# Mutating a nanobody against a PTS EIIB type-1 domain-containing protein

Target, a PTS EIIB type-1 domain-containing protein from Actinomycetaceae: MPQRCREILQGLGGCDNVVDLEPCALRIRVQVRDQDSIDEHLLRQPPVIAVVRSGDVVQLVTGIDAERVMGELRQLCS

Starting nanobody, numbered sequentially along the chain: QVQLVESGGGLVQAGGSLRLSCAASGRNFSIVIAGWFRQAPGKERDIVAAIGWRGGKAYYADSVKGRFTISRDNAKNTVYLQMNSLKPEDTAVYYCNAVWTSLLTGDLGDSWGQGTQVTVSS

Predicted complex (target, then binder):
Amino acid sequence: MPQRCREILQGLGGCDNVVDLEPCALRIRVQVRDQDSIDEHLLRQPPVIAVVRSGDVVQLVTGIDAERVMGELRQLCS
Amino acid sequence: QVQLVESGGGLVQAGGSLRLSCAASGRNFSIVIAGWFRQAPGKERDIVAAIGWRGGKAYYADSVKGRFTISRDNAKNTVYLQMNSLKPEDTAVYYCNAVWTSLLTGDLGDSWGQGTQVTVSS
């Protein structure tokens, strides 16, 4: 799973593109600087089952892994 | 907006069974994934199980694996939690959560139910 969370971070455009991470039950809400840096194909692989983009927000539907994935993403960007 | 209503909670002896239901209602929505959370007094709300709405795999917390079964009825926009071999540790308020898309805008939303109490006595 550490490799997959690094791929998710790459698909989010790297740590510099991530402004905020917020868990919302079965999904992760990510505020980003630049939607053009998002790689949806990289993001839309297990455990992420859906990616929805609107404004400066990318939402990743992860199911039961949301808290764990968010924790790993925060650790990678610390 | 999508409203969720849970039912099926109650008081049960250890070793017993309960079946929870969560019915979603609203206009112009499609569920992506739904799940059950629980919150015991003084504790944080924890994930119990989740299921994807289209060909999705069911997921379970380790503490309930083999005892609980999540299922769905897509025609009724309803998710179920069959809870068998209940233990006092399963005592909590159980909440349904669903992630849905608006068929009008494509945006995501999520909804919580009001919760249903499950009490397992020894």

All structures and binding effects described here came from computation, not experiment.

## p.Ile33Gln and p.Asp110Trp

Combining p.Ile33Gln in CDR1 with p.Asp110Trp in CDR3 was predicted to destabilize the complex greatly. In the starting design, the initial template, Ile33 lay against target Leu26, Ile49 and Val61, while Asp110 formed a salt bridge with target Arg27. The variant had no reliable pose. A polar amide on a hydrophobic patch, the missing charge pair, or both could have been responsible.

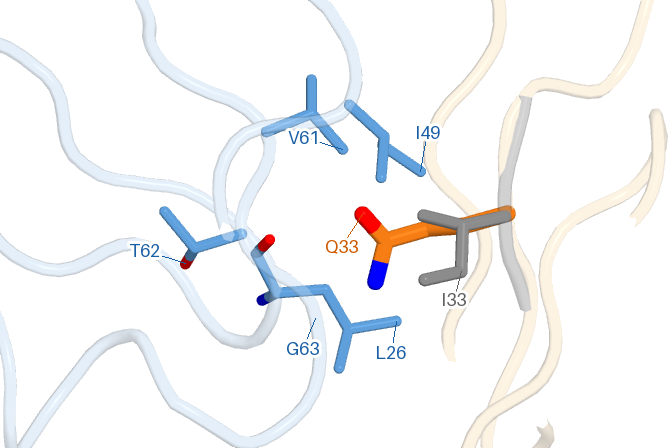
The p.Ile33Gln site, overlaid on the earlier pose, near target Leu26, Ile49 and Val61, with the old side chain gray, the new one orange and target residues blue. In every panel, a dashed line is a polar contact in that particular model; the text follows the consensus of the predictions, so the two can differ.

## p.Leu108Ile

The CDR3 mutation p.Leu108Ile left predicted binding essentially unchanged. Both isomers rested on target Val52 and Gln59, suggesting that this spot tolerated a shift in branching. The template kept leucine.

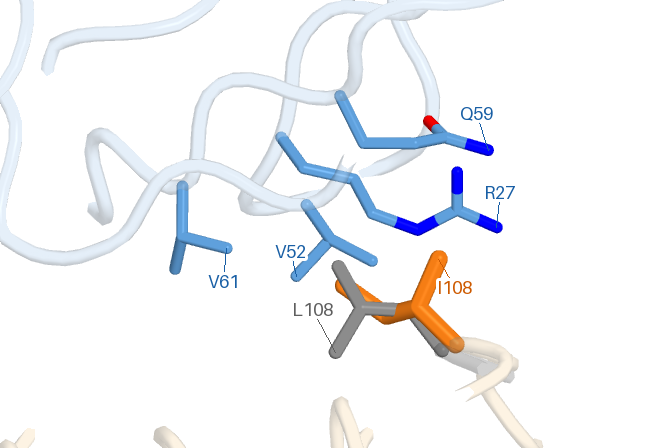
Binder p.Leu108Ile with target Arg27, Val52, Gln59 and Val61.

## p.Asn97Tyr

With p.Asn97Tyr in CDR3, the nanobody was predicted to bind about as well as the template. Asparagine had only grazed target Ala25 and Leu26, whereas tyrosine packed against both. The added contact brought no evident gain, and Asn97 stayed.

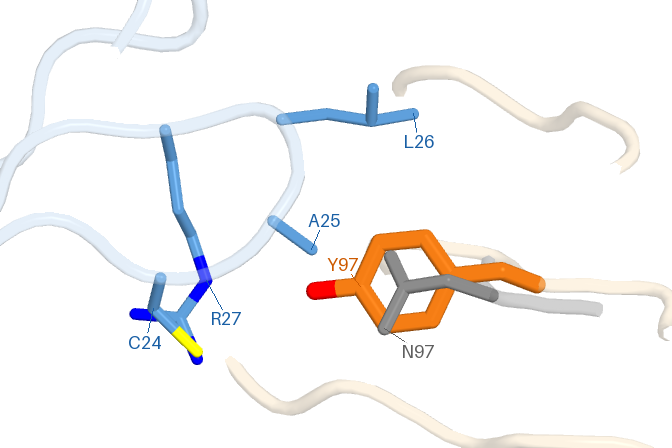
Binder p.Asn97Tyr beside target Cys24, Ala25, Leu26 and Arg27.

## p.Ser30Arg and p.Ser102Asp

Together, p.Ser30Arg in CDR1 and p.Ser102Asp in CDR3 made no appreciable difference to predicted stability. Neither position touched the target consistently, before or after, so the new charges presumably faced solvent. Neither was retained.

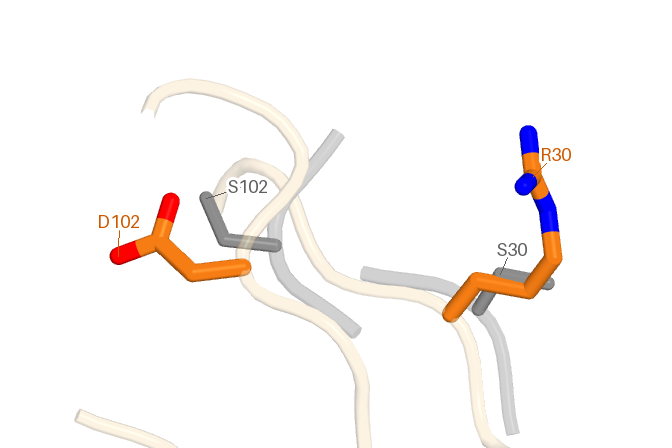
Binder p.Ser30Arg and p.Ser102Asp, with no target residue close enough to be drawn.

## p.Gly106Leu and p.Asp110Leu

The CDR3 pair p.Gly106Leu and p.Asp110Leu was predicted to bind far worse. Gly106 had brushed target Val52, and Asp110 had paired with target Arg27. No dependable pose remained. Leucine cannot form that salt bridge, but replacing a flexible glycine might also have strained the loop.

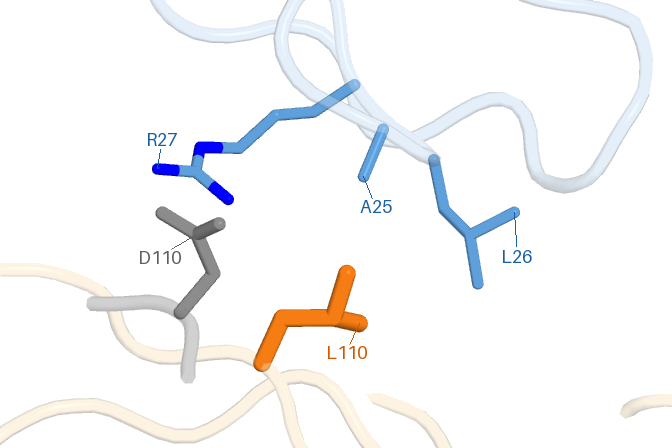
Binder p.Asp110Leu near target Ala25, Leu26 and Arg27.

## p.Gly35Leu

On its own, p.Gly35Leu in CDR1 was predicted to destabilize the complex severely. Glycine had been just within reach of target Leu26, and the variant could not be placed with confidence. Although leucine suits a hydrophobic neighbor chemically, there was probably no room for it.

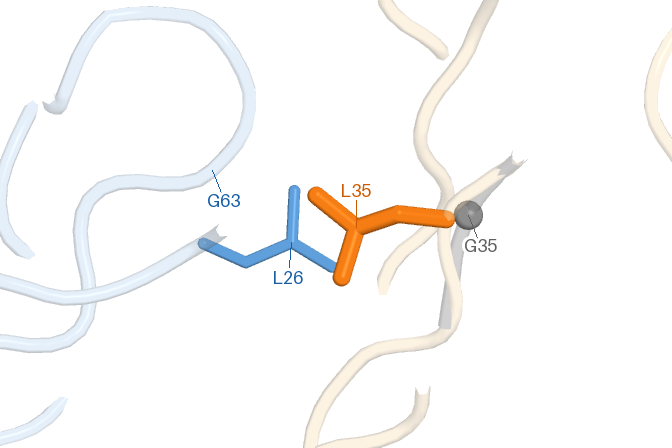
The p.Gly35Leu site, overlaid on the earlier pose, with target Leu26 and Gly63.

## p.Ala50Tyr

Worse binding was predicted for p.Ala50Tyr in CDR2. The small alanine had lightly touched target Leu26 and Ile64, and with tyrosine the pose became uncertain. The ring may have crowded those residues, so Ala50 remained.

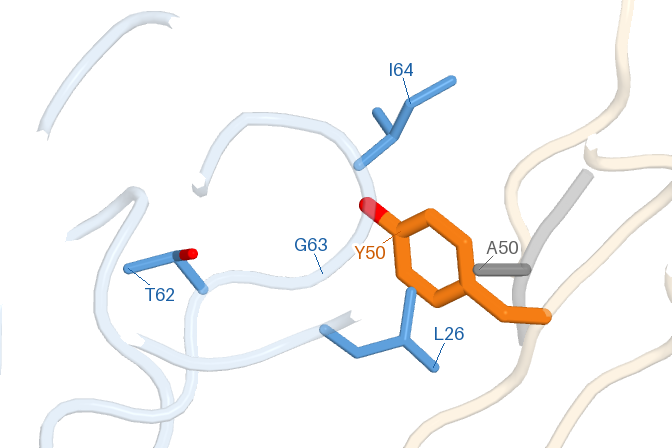
Binder p.Ala50Tyr near target Leu26, Thr62, Gly63 and Ile64.

## p.Tyr59Leu

Predicted stability held steady with p.Tyr59Leu in CDR2. Leucine took over tyrosine's contact with Ile64 in a target loop, implying that neither the ring nor its hydroxyl was essential. The template was unchanged.

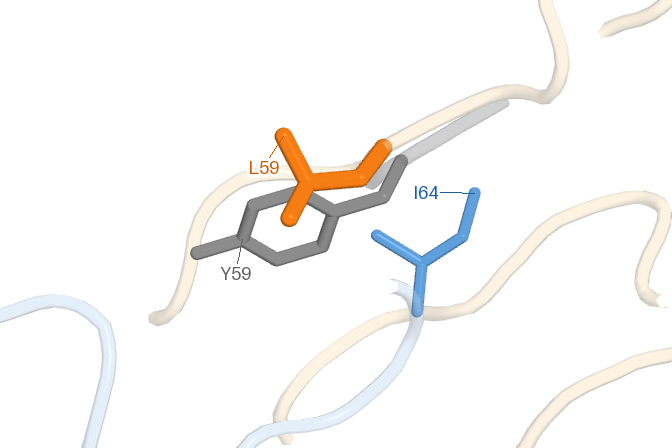
Binder p.Tyr59Leu beside target Ile64.

## p.Asn97Asp and p.Asp110Ser

A variant carrying p.Asn97Asp and p.Asp110Ser, both in CDR3, was predicted to bind worse. It put a charge where Asn97 had skimmed the nonpolar target residues Ala25 and Leu26, and removed the acid that had paired with target Arg27. No trustworthy pose emerged, and the two possible costs could not be separated.

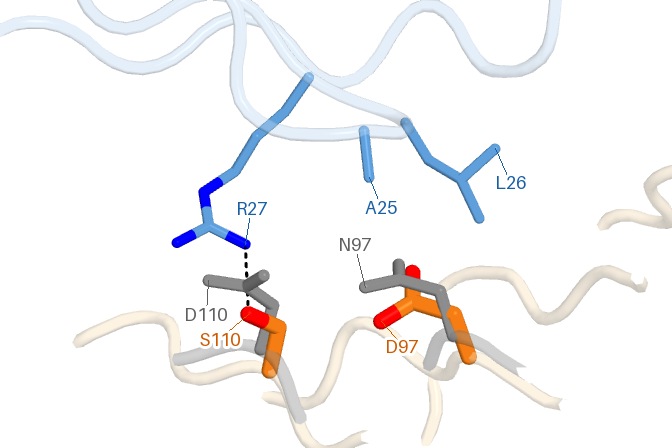
Binder p.Asn97Asp and p.Asp110Ser near target Ala25, Leu26 and Arg27.

## p.Val32Met and p.Ile33Gln

The neighboring CDR1 mutations p.Val32Met and p.Ile33Gln were predicted to destabilize the complex. Val32 had leaned on target Val61, and Ile33 on target Leu26, Ile49 and Val61. The variant's placement was unreliable. Glutamine again seemed a poor match for this greasy surface, though the longer methionine could have contributed.

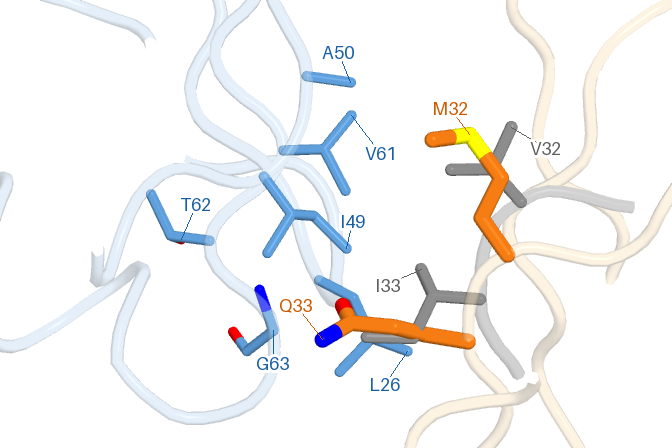
Binder p.Val32Met and p.Ile33Gln near target Leu26, Ile49 and Val61.

## p.Tyr59Val

In CDR2, p.Tyr59Val was predicted to bind much like the template. Even valine reached target Ile64, so a modest hydrophobic side chain appeared sufficient there. With no gain, Tyr59 was kept.

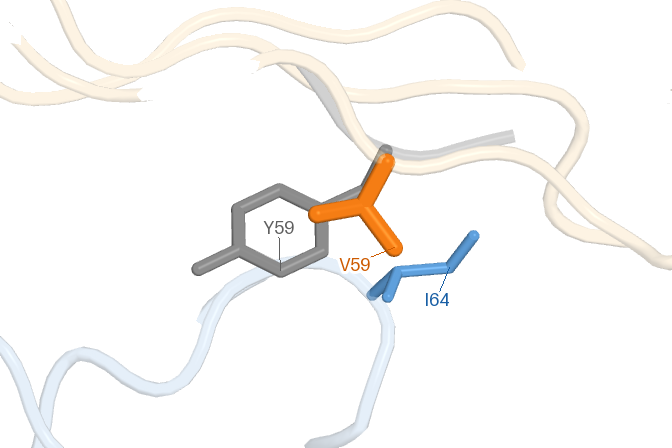
Binder p.Tyr59Val next to target Ile64.

## p.Leu108Asp and p.Asp110Arg

Introducing p.Leu108Asp and p.Asp110Arg into CDR3 had a roughly neutral predicted effect. The pose shifted, however. Position 108 left target Val52 and Gln59, made a backbone hydrogen bond to target Arg27, and brought its acid close to the like-charged target Glu22. Arg110 packed against Glu22 and formed a salt bridge with it, replacing the bridge to Arg27, while binder Ile33 lost target Ile49. The new interactions may have offset the losses, but the variant was not adopted.

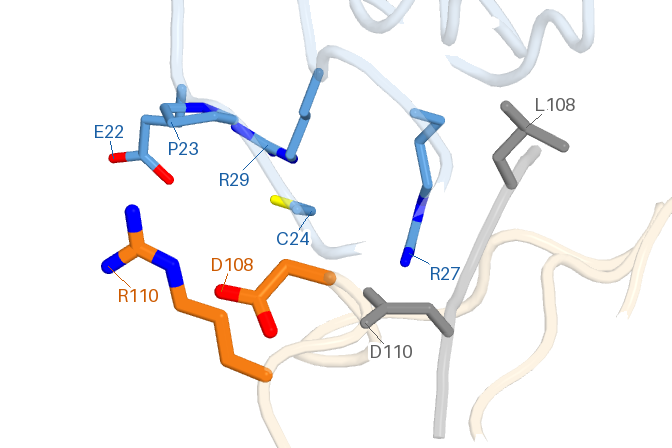
Binder p.Leu108Asp and p.Asp110Arg, with the old binder overlaid on the new pose, near target Glu22, Arg27 and Arg29.

## p.Ala34Val and p.Leu103Thr

Pairing p.Ala34Val in CDR1 with p.Leu103Thr in CDR3 was predicted to stabilize the complex. Position 34 still only grazed target Leu26, and position 103 had no lasting target contact in either form. Elsewhere, binder Val99 gained packing with target Leu26, and binder Leu108 with target Arg27. The benefit may therefore have been indirect, and neither mutation could be credited alone. This variant became the template.

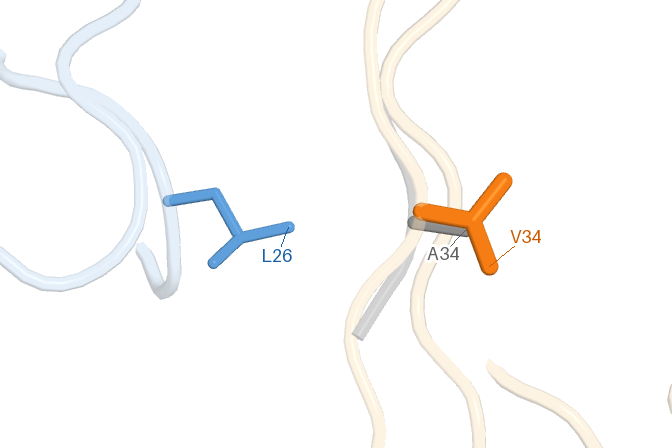
Binder p.Ala34Val beside target Leu26.

## p.Gly109Ser

Added to that template, p.Gly109Ser in CDR3 was predicted to bind better. Glycine had made no consistent contact, and serine only just reached target Arg27, but the adjacent binder Leu108 gained a backbone hydrogen bond to target Gln59. Being less flexible than glycine, serine may have steadied the loop against the target's strand. It was carried forward.

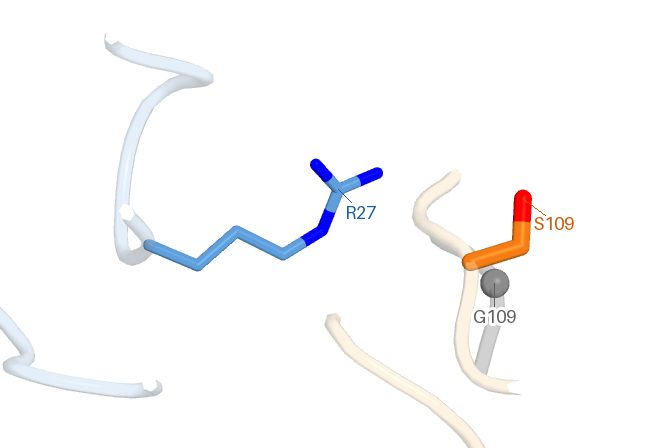
Binder p.Gly109Ser near target Arg27.

## p.Val99Ile

The conservative CDR3 mutation p.Val99Ile was predicted to destabilize the complex. Valine had packed against target Leu26, and isoleucine reached target Arg27 and Val61 as well. The broader contact did not explain the loss, although the extra carbon might have strained a snug fit. Val99 stayed.

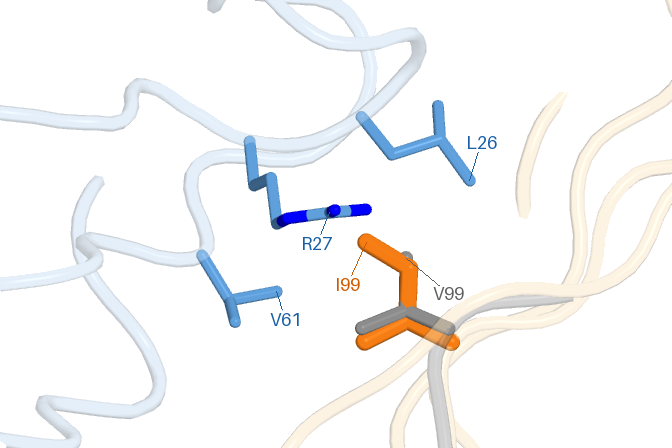
Binder p.Val99Ile among target Leu26, Arg27 and Val61.

## p.Gly52Glu

With p.Gly52Glu in CDR2, the nanobody was predicted to bind far better. Glycine had lacked a steady contact, whereas glutamate lay against target Ile49, presumably through its methylene groups. Binder Ile33 meanwhile lost Ile49, and binder framework Glu44 approached the like-charged Glu67 on a target helix. These mixed changes did not fully account for so large a gain. Glu52 joined the template.

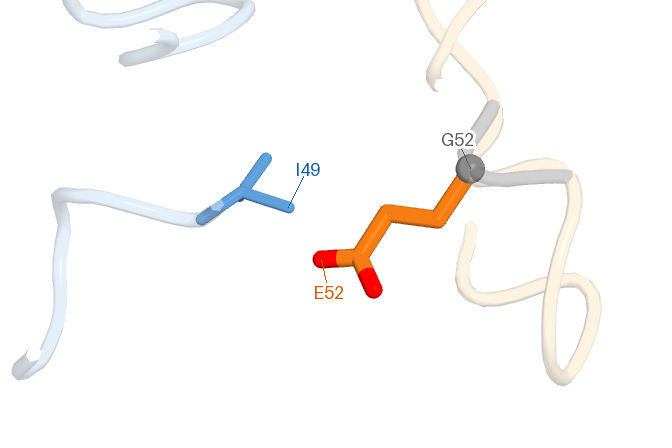
Binder p.Gly52Glu beside target Ile49.

## p.Ile33Ala

For p.Ile33Ala in CDR1, the prediction was worse binding. Isoleucine had packed against target Leu26, while alanine merely brushed Leu26 and Val61. Binder Val99 also lost contact with target Arg27. Although binder Val32 settled onto target Val61 and binder Glu44 moved away from target Glu67, these changes apparently could not replace the hydrophobic bulk. Ile33 was retained.

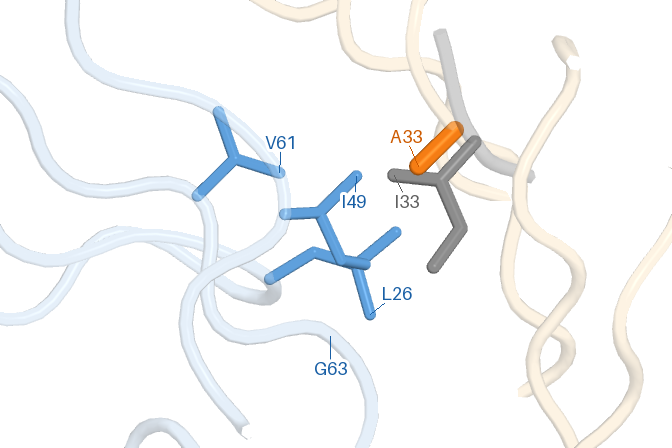
Binder p.Ile33Ala near target Leu26, Ile49, Val61 and Gly63.

## p.Leu108Arg

The CDR3 mutation p.Leu108Arg was predicted to destabilize the complex sharply. Leucine had nestled against target Arg27, Val52 and Val61, with its backbone hydrogen-bonded to target Gln59. Arginine yielded no credible pose, plausibly because it brought a long, positive side chain next to Arg27 and two valines. Leu108 stayed.

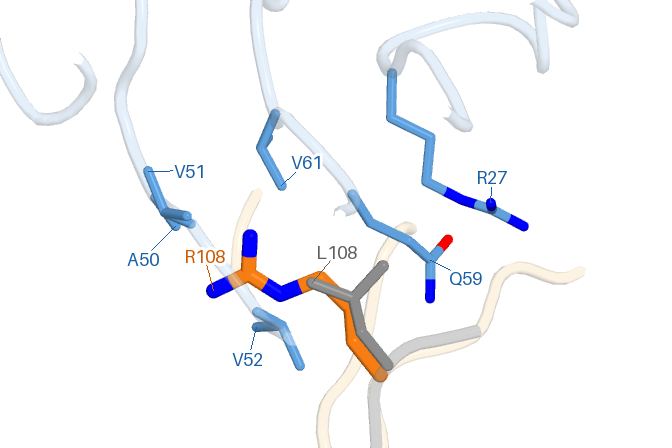
The p.Leu108Arg site, overlaid on the earlier pose, with target Arg27, Val52, Gln59 and Val61.

## The final template and what the target favored

The best design carried p.Ala34Val, p.Gly52Glu, p.Leu103Thr and p.Gly109Ser. It had a confidently modelled interface and was predicted to bind far better than the starting nanobody.

Final sequence: QVQLVESGGGLVQAGGSLRLSCAASGRNFSIVIVGWFRQAPGKERDIVAAIEWRGGKAYYADSVKGRFTISRDNAKNTVYLQMNSLKPEDTAVYYCNAVWTSTLTGDLSDSWGQGTQVTVSS

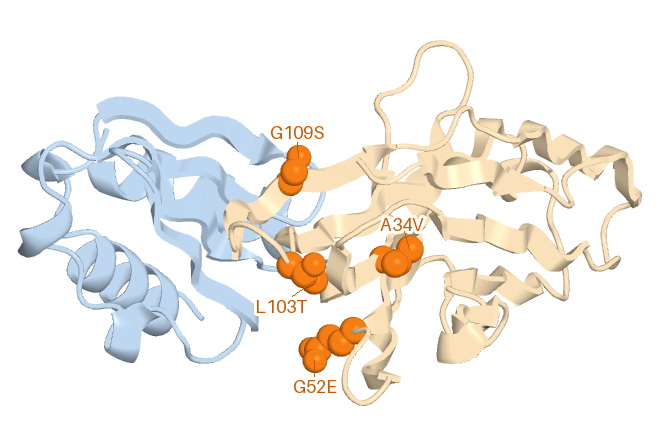
The final complex, with the target pale blue, the binder pale orange and the side chains that differ from the start as orange spheres.

The predictions favored a close, largely hydrophobic fit around the target's Ala25–Leu26 loop, made by binder Ile33, Val99 and Asn97 with framework Phe37 and Trp112. Position 33 did better with isoleucine than alanine, and position 99 with valine than isoleucine. Binder Ile47 and Tyr59 covered target Ile64, with leucine or valine serving equally well at 59.

Along the target's strands, the predictions favored a branched hydrophobic residue at binder position 108, serine at 109 and glutamate at 52, against target Ile49. Binder Asp110 supplied the salt bridge to target Arg27. It was never mutated alone, and the only variant that replaced it without a predicted loss formed another salt bridge in a shifted pose.

The predictions argued against bulky side chains at binder positions 35 and 50, arginine at 108 and, less certainly, glutamine at 33. They also gave no reason to add contacts for their own sake, since neither Tyr97 nor Ile99 turned extra packing into better predicted binding.